# Designing a minibinder against a DUF3850 protein

The starting design is a 78-residue minibinder that lays its strands against a DUF3850 domain-containing protein from a Candidatus Woesearchaeota archaeon.

Target: MFDVRYKGLRIEITLAACRESMSENIDLNDVVEILEDGYDCGTGKRKKGIVERCLRKGNKVFKTVVAQTSVRYLDGFQEDVWRLIHVGKFTYSRKHKRRE

Starting design: QNVLDSLRIKLRELFSKETFLELAKEALKEFNEVVGVNAKITAKPVFKDSGLVLAKTDEGKDVIVDLQGSLAVVKLYQ

Folding the sequences together gives this model.
């Protein structure tokens, strides 16, 4: 339950993302669902190690942004993680889709 | 968000009626001793099956306790 991972790497939540998670009522298991089952919804050229995924549920679109990074702990251990940059939801809108 | 200190703390197994909040409190106590701060919990876990706890030091700096399987990851922010 606590060991939340995506593609074998731990999800590391930031203060900002923690507050978004609380405000939007989107927990880390929801984040993994968006990453695993969602579609790429980033705009423009993708930066290395950044994943922007969206998942439509009814009239809502759930979005998350994660960045792969390394963290180093006081005991010297180091690991790669997905840093949770953003999580949110918005009402589905045709304006945010291609004209099709 | 600048992380000043990040520590991994080995968690004991929960027995009986123990809660994730109890583990978070123990992890924070060890973090306080190792880092030399006095962070106290300011918010409940984010969700029932989430191991996230928010804390603040006496100086007003933010701390996150994040329970990750057999480890707690505790981070002190500027």
């Amino acid at each position: 339950m606590f060991d939340v991972r995506y593609k074998g790497l731990r999800i590391e939540i930031t203060l900002a993302a923690c507050r978004e998670s609380m405000s939007e009522n989107i927990d880390l298991n929801d984040v993994v669902e968006i990453l695993e089952d969602g579609y790429d919804c980033g705009t423009g050229k993708r930066k290395k190690g950044i994943v922007e995924r969206c998942l439509r549920k009814g009239n809502k679109v759930f979005k998350t942004v994660v960045a792969q990074t390394s963290v180093r702990y006081l005991d010297g251990f180091q690991e790669d993680v997905w840093r949770l940059i953003h999580v949110g939801k918005f009402t589905y809108s045709r304006k945010h889709k291609r004209r099709e | 968000q600048n992380v000043l200190d990040s520590l991994r703390i080995k968690l004991r197994e929960l027995f009986s009626k123990e809660t994730f909040l109890e583990l978070a409190k123990e992890a924070l106590k060890e973090f306080n001793e190792v880092v030399g701060v006095n962070a106290k919990i300011t918010a409940k876990p984010v969700f029932k099956d989430s191991g996230l706890v928010l804390a603040k030091t006496d100086e007003g700096k933010d701390v996150i306790v994040d329970l990750q399987g057999s480890l707690a990851v505790v981070k002190l922010y500027q």

The binder's first strand runs alongside target Y73 to F77, with a backbone hydrogen bond from binder S6 to target L74. Binder L52, L54 and I64 cover a nonpolar patch formed by target I13, L15, C18 and M22. Binder R8, D62 and K75 form salt bridges with target D75, R19 and E12, respectively.

All structures and outcomes here are predictions from a structural model, unverified by experiment. Each design makes changes to the binder of the current lead, initially the starting design, and is compared with that lead.

## 1. R8N+F20Y

R8, on the first strand, rests against target Y73 and F77 and pairs with target D75. Helix residue F20 touches target F2. Per the model, binding after R8N+F20Y moves downward. Neither new residue keeps a consistent hold on the target. Asparagine is short and neutral, so it probably cannot replace arginine's reach and charge, though F20Y may share the blame.

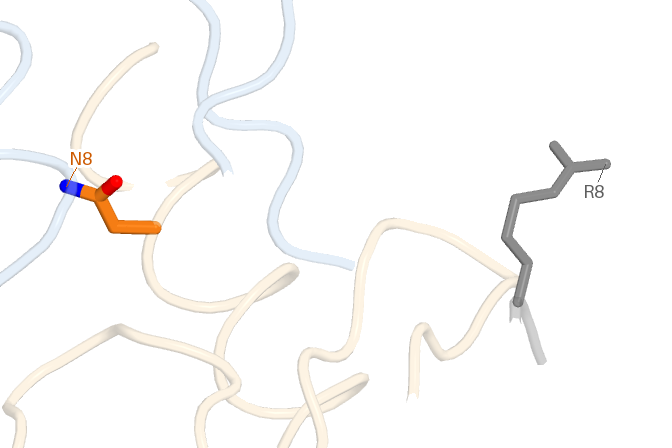
R8N, with the old binder overlaid on the new pose, old side chain gray and new orange; target residues, blue in these close-ups, are too distant to appear. Dashes in these pictures mark polar contacts in a single prediction; the text follows the consensus of the predictions, so the two can differ.

## 2. L7F+R8V

L7 lies against target L74, next to R8 and its salt bridge. This variant is predicted to bind the target worse. The model cannot place it reliably, so its contacts are unknown. Valine cannot pair with target D75, and phenylalanine may fit poorly in leucine's place.

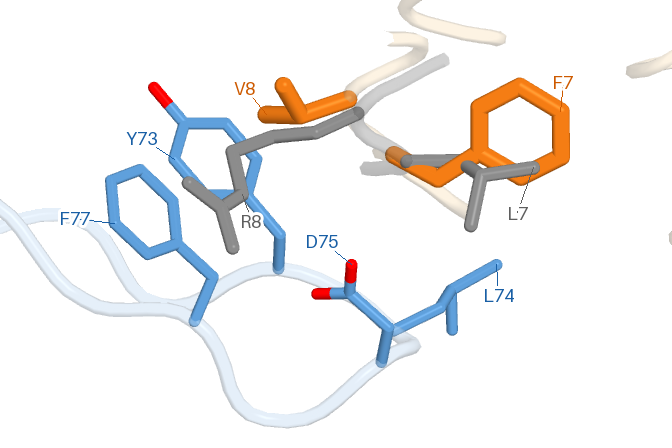
L7F+R8V with target Y73, L74, D75 and F77.

## 3. R8D+L67R

R8 bridges to target D75, while L67, on the fourth strand, only grazes target F2. With R8D+L67R installed, the design is expected to be a far inferior binder. No dependable pose emerges. Aspartate would put a negative charge near target D75, plausibly turning attraction into repulsion, but the effect of R67 cannot be separated out.

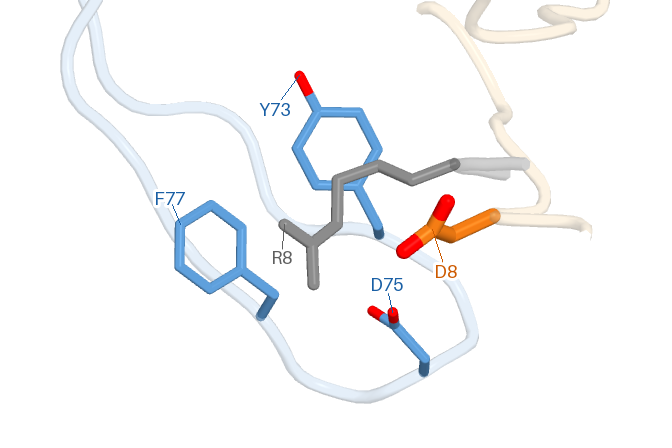
R8D overlaid on the earlier design's pose, with target Y73, D75 and F77.

## 4. S6L+R8I

S6 touches target Y73 and bonds to the backbone of target L74; R8 meets target Y73, D75 and F77. With S6L+R8I, binding drops, per the model. L6 preserves serine's contacts and I8 still reaches both aromatic rings, but the salt bridge is gone. That suggests nonpolar contact alone is not enough at position 8, although binder Q1 also loses its hold on target L15.

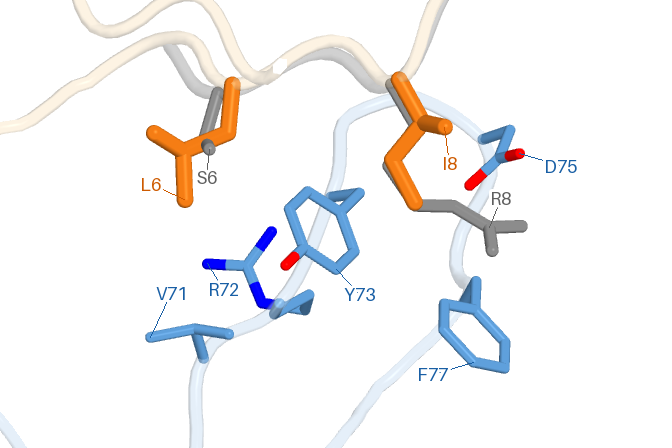
S6L+R8I with target V71, R72, Y73, D75 and F77.

## 5. Q1A+R8I

Q1, at the binder's tip, touches target T14, L15 and A16 and hydrogen-bonds to the L15 backbone. R8 holds its salt bridge and aromatic contacts. Modelled binding after Q1A+R8I moves downward. A1 falls away from the target, and I8 again keeps the rings without the charge pair. Both losses could matter, as could the lost contacts of binder F20 and V46.

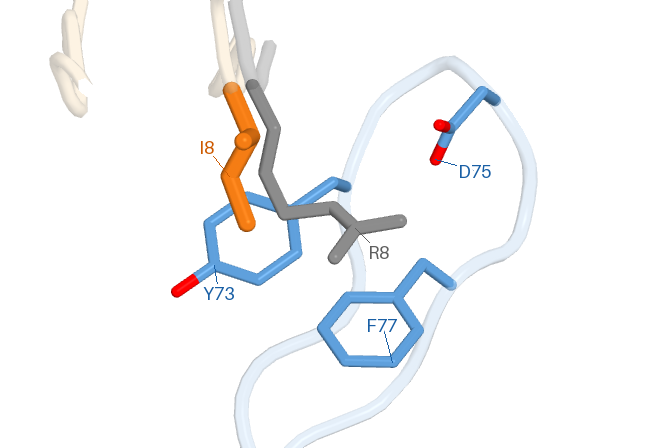
R8I with target Y73, D75 and F77.

## 6. V46A+L67Y

V46, on the second strand, leans on target M22, and L67 brushes target F2. This variant is predicted to bind better and becomes the current lead. Neither new side chain makes a lasting target contact. Instead, binder P45 meets target M22, and binder L52 gains target C18 and M22. The sheet may settle more snugly on this nonpolar helix face, but the contacts do not show which change is responsible.

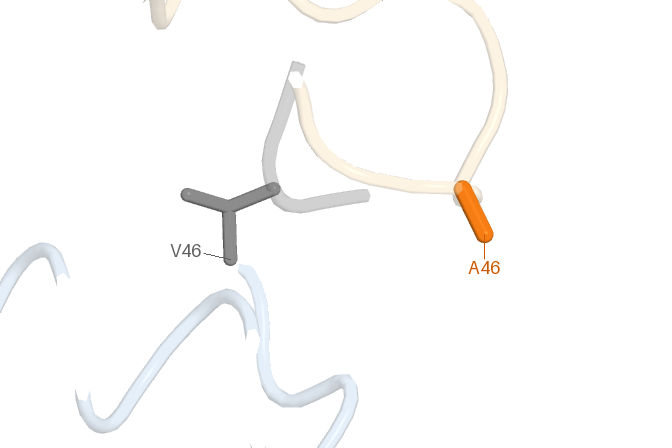
V46A, with the old binder overlaid on the new pose and no target residue near enough to draw.

## 7. Q1R+Q68Y

In the current lead, Q1 only skims target L15. Q68, on the fourth strand, hydrogen-bonds to the backbone of target V4 and I11 and touches target V4 and L28. With Q1R+Q68Y, the model expects an inferior binder. R1 sits against target R83, where the positive charges probably repel. Y68 contacts target D3, R5 and R10 and hydrogen-bonds to R5, but gives up glutamine's backbone bonds.

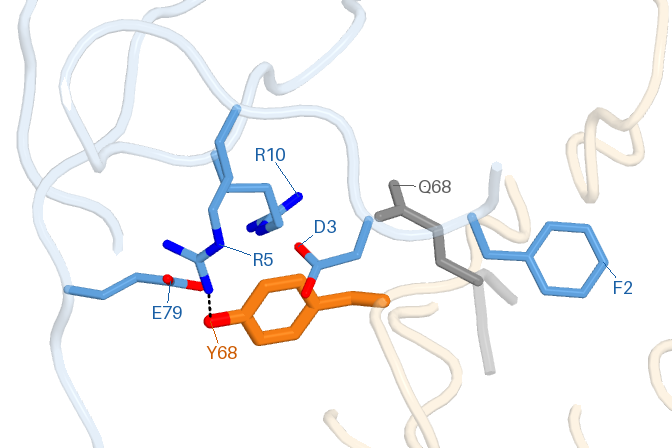
Q68Y, with the old binder overlaid on the new pose, near target F2, D3, R5, R10 and E79.

## 8. R8N+F47V

R8 pairs with target D75, and F47, on the second strand, lies over target loop residues N25 and D27. With R8N+F47V, predicted binding drops steeply. The model finds no trustworthy placement. Shortening both side chains probably weakens separate parts of the interface at once: the salt bridge and the ring's broad cover of the loop.

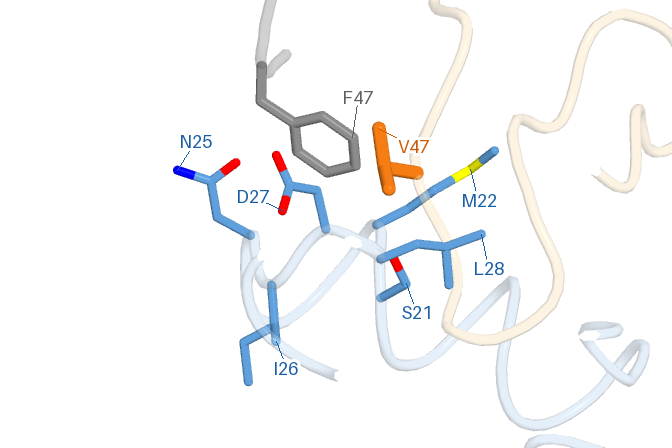
F47V overlaid on the earlier design's pose, with target S21, M22 and N25 to L28.

## 9. P45K+D49G

P45, on the second strand, touches target M22, while loop residue D49 has no regular target partner. Per the model, binding after P45K+D49G moves upward, making this the current lead. K45 keeps the M22 contact, reaches target N25, and hydrogen-bonds to both N25 and the M22 backbone. Binder F47 also regains target I26.

Lysine plausibly suits this spot because its long stem can lie against methionine while its tip finds polar partners. G49 stays clear of the target but could help by easing the loop's turn.

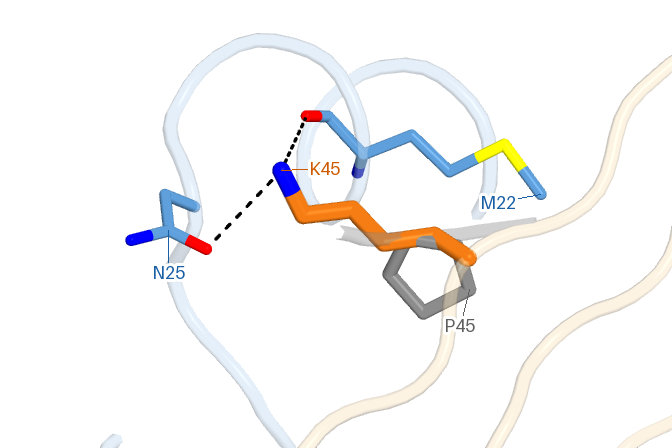
P45K with target M22 and N25.

## 10. R8Y+L71V

R8 spans target Y73, D75 and F77, and L71, on the fifth strand, grazes target R10. This variant is computed to bind worse. Y8 retains both aromatic neighbours, and V71 makes only glancing contact with target D3 and R10. As with isoleucine, the missing salt bridge is the likeliest cost.

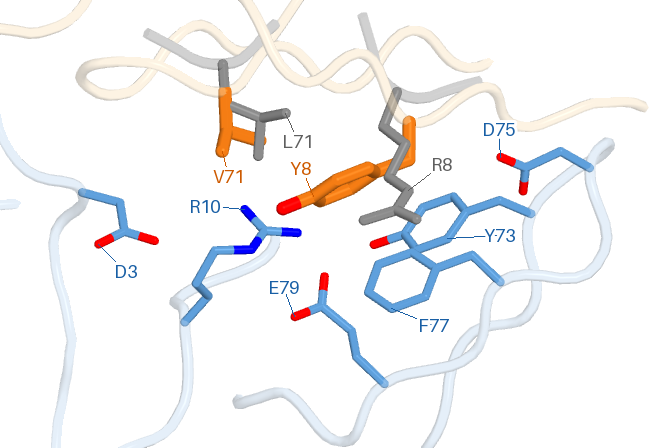
R8Y+L71V with target D3, R10, Y73, D75, F77 and E79.

## 11. L7I+L52V

L7 rests on target L74, and L52, on the third strand, covers target I13, C18 and M22. With L7I+L52V installed, the design is expected to be a roughly equivalent binder, so the current lead stays. I7 still meets L74, while V52 keeps C18 and M22 but no longer reaches I13. Both changes preserve nonpolar character, which may explain the tolerance.

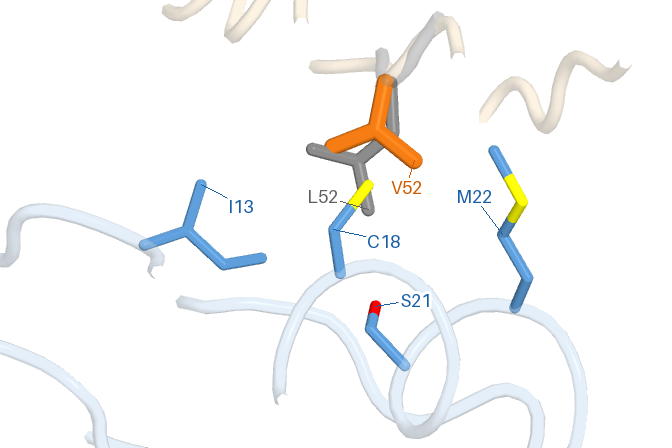
L52V with target I13, C18, S21 and M22.

## 12. V53N+L71K

V53, on the third strand, has only slight contact with target M22, as L71 does with target R10. With V53N+L71K, binding falls sharply, per the model. The pose is too uncertain to read contacts from. Asparagine may destabilize a strand that carries binder L52 and L54, and lysine could be repelled by target R10.

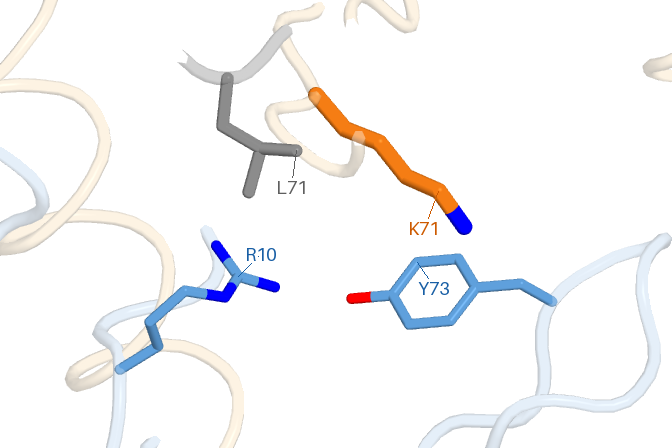
L71K overlaid on the earlier design's pose, with target R10 and Y73.

## 13. S6L+V53F

S6 sits against target Y73 and bonds to the target L74 backbone; V53 brushes target M22. Predicted binding after S6L+V53F moves downward. L6 keeps serine's contacts and adds target V71. F53 remains marginal to the interface, but its neighbour L52 loses target M22. The bulky ring may disturb the sheet, though L6 could also contribute.

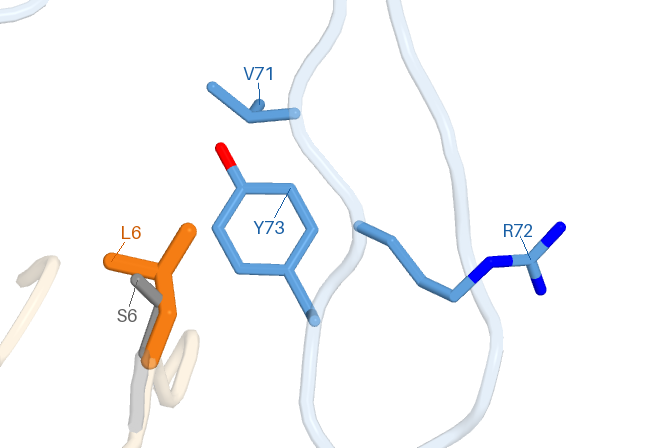
S6L with target V71, R72 and Y73.

## 14. S6T+A43S

S6 contacts target Y73 and L74, and A43, on the second strand, skims target M22. The model has this variant binding better, and it becomes the current lead. T6 and S43 make the same contacts as their predecessors, while binder L54 gains target R19. These small differences do not explain the improvement. Threonine favors strand conformations and may steady the backbone pairing, but it is not tested alone.

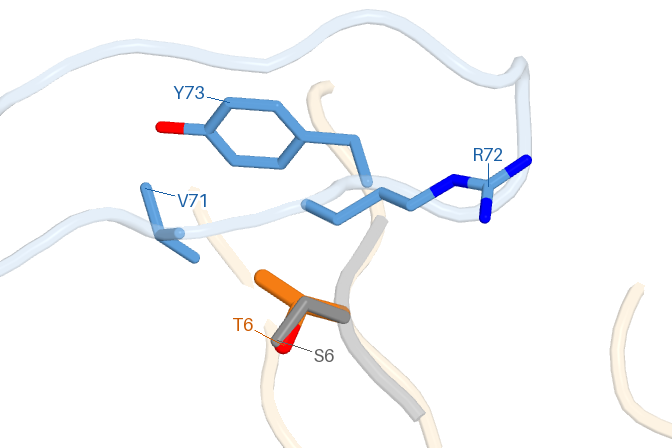
S6T with target V71, R72 and Y73.

## 15. L7Q+K44Y

L7 lies against target L74, and K44, on the second strand, just reaches target M22. With L7Q+K44Y, the design is predicted to be a much poorer binder. Q7 still touches L74, Y44 has no stable target contact, and binder G69 gains a backbone bond to target F2. The contacts alone do not account for so large a drop. A polar amide may be a poor partner for the target's leucine.

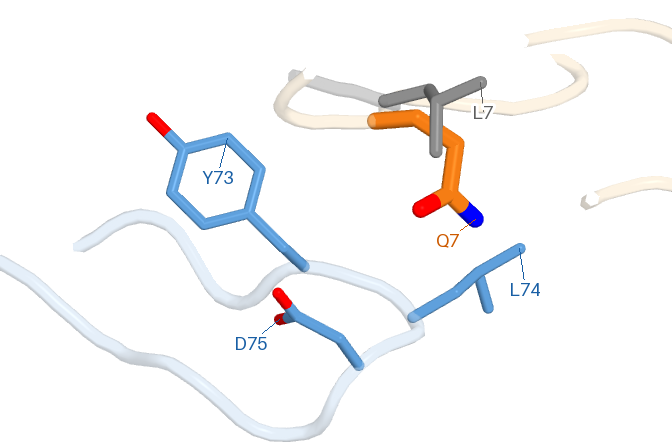
L7Q with target Y73, L74 and D75.

## 16. D5G+K45V

D5, on the first strand, touches target L74. K45 lies along target M22 and N25 and hydrogen-bonds to N25. With D5G+K45V, modelled binding drops. G5 keeps only a trace of the L74 contact, V45 loses touch with the target, and binder F47 loses target I26. Valine lacks lysine's reach and polar tip, and glycine may loosen the strand.

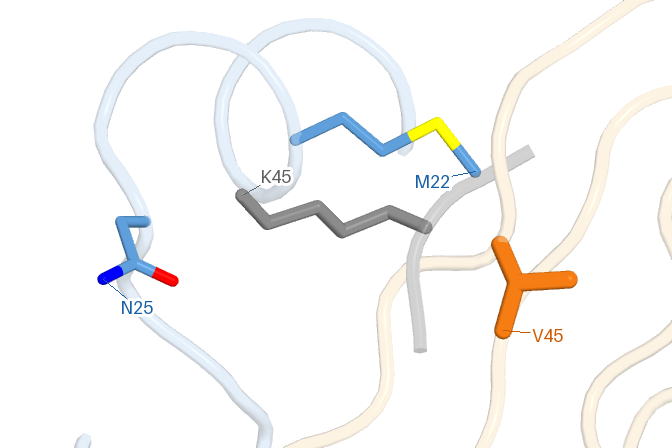
K45V with target M22 and N25.

## 17. S50H+Q68R

S50, on the third strand, has no consistent target contact, and Q68 now only grazes target F2, D3, V4 and L28. This variant is predicted to bind far worse. H50 picks up target L28, but R68 lands against target R10, and binder L54 loses target R19. Repulsion between R68 and R10 is a likely cause, though H50 is not ruled out.

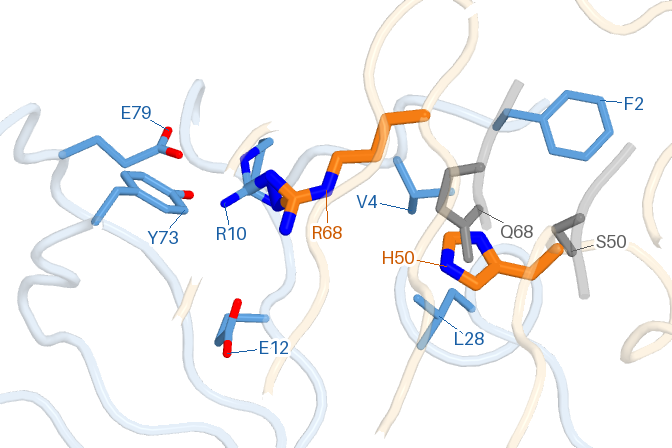
S50H+Q68R with target F2, V4, R10, E12, L28, Y73 and E79.

## What the target wants

The best design overall is design 14, which carries S6T+A43S+P45K+V46A+D49G+L67Y. It is predicted to bind far better than the start, with a confidently modelled interface.

Final design: QNVLDTLRIKLRELFSKETFLELAKEALKEFNEVVGVNAKITSKKAFKGSGLVLAKTDEGKDVIVDYQGSLAVVKLYQ

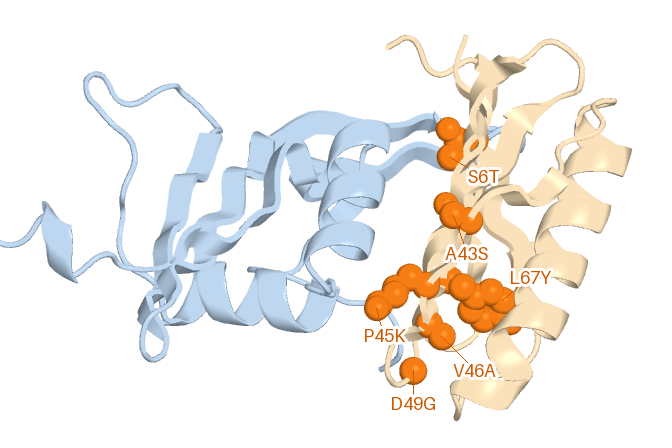
The whole final complex, target pale blue and binder pale orange, with side chains that differ from the start as orange spheres.

On the binder's first strand, the predictions favor threonine at 6 with its backbone bonded to target L74, an aliphatic residue at 7, and arginine at 8 to span target Y73 and F77 and pair with D75. Every design replacing R8 fares worse in the model, though each carries another change too.

Against the target's helix and following loop, they favor nonpolar side chains at binder 52, 54 and 64, a long hydrogen-bonding lysine at 45 for target M22 and N25, and phenylalanine at 47 over target N25 to D27. Binder D62, K75 and Y77 keep their partners, target R19, E12 and L15, but are never varied.

The predictions disfavor positive charges near target R10 or R83, an acid facing target D75, and a polar residue at binder 7. Shorter side chains at binder 45 or 47, and asparagine or phenylalanine at 53, also look best avoided, with the caution that all these changes are tested in pairs.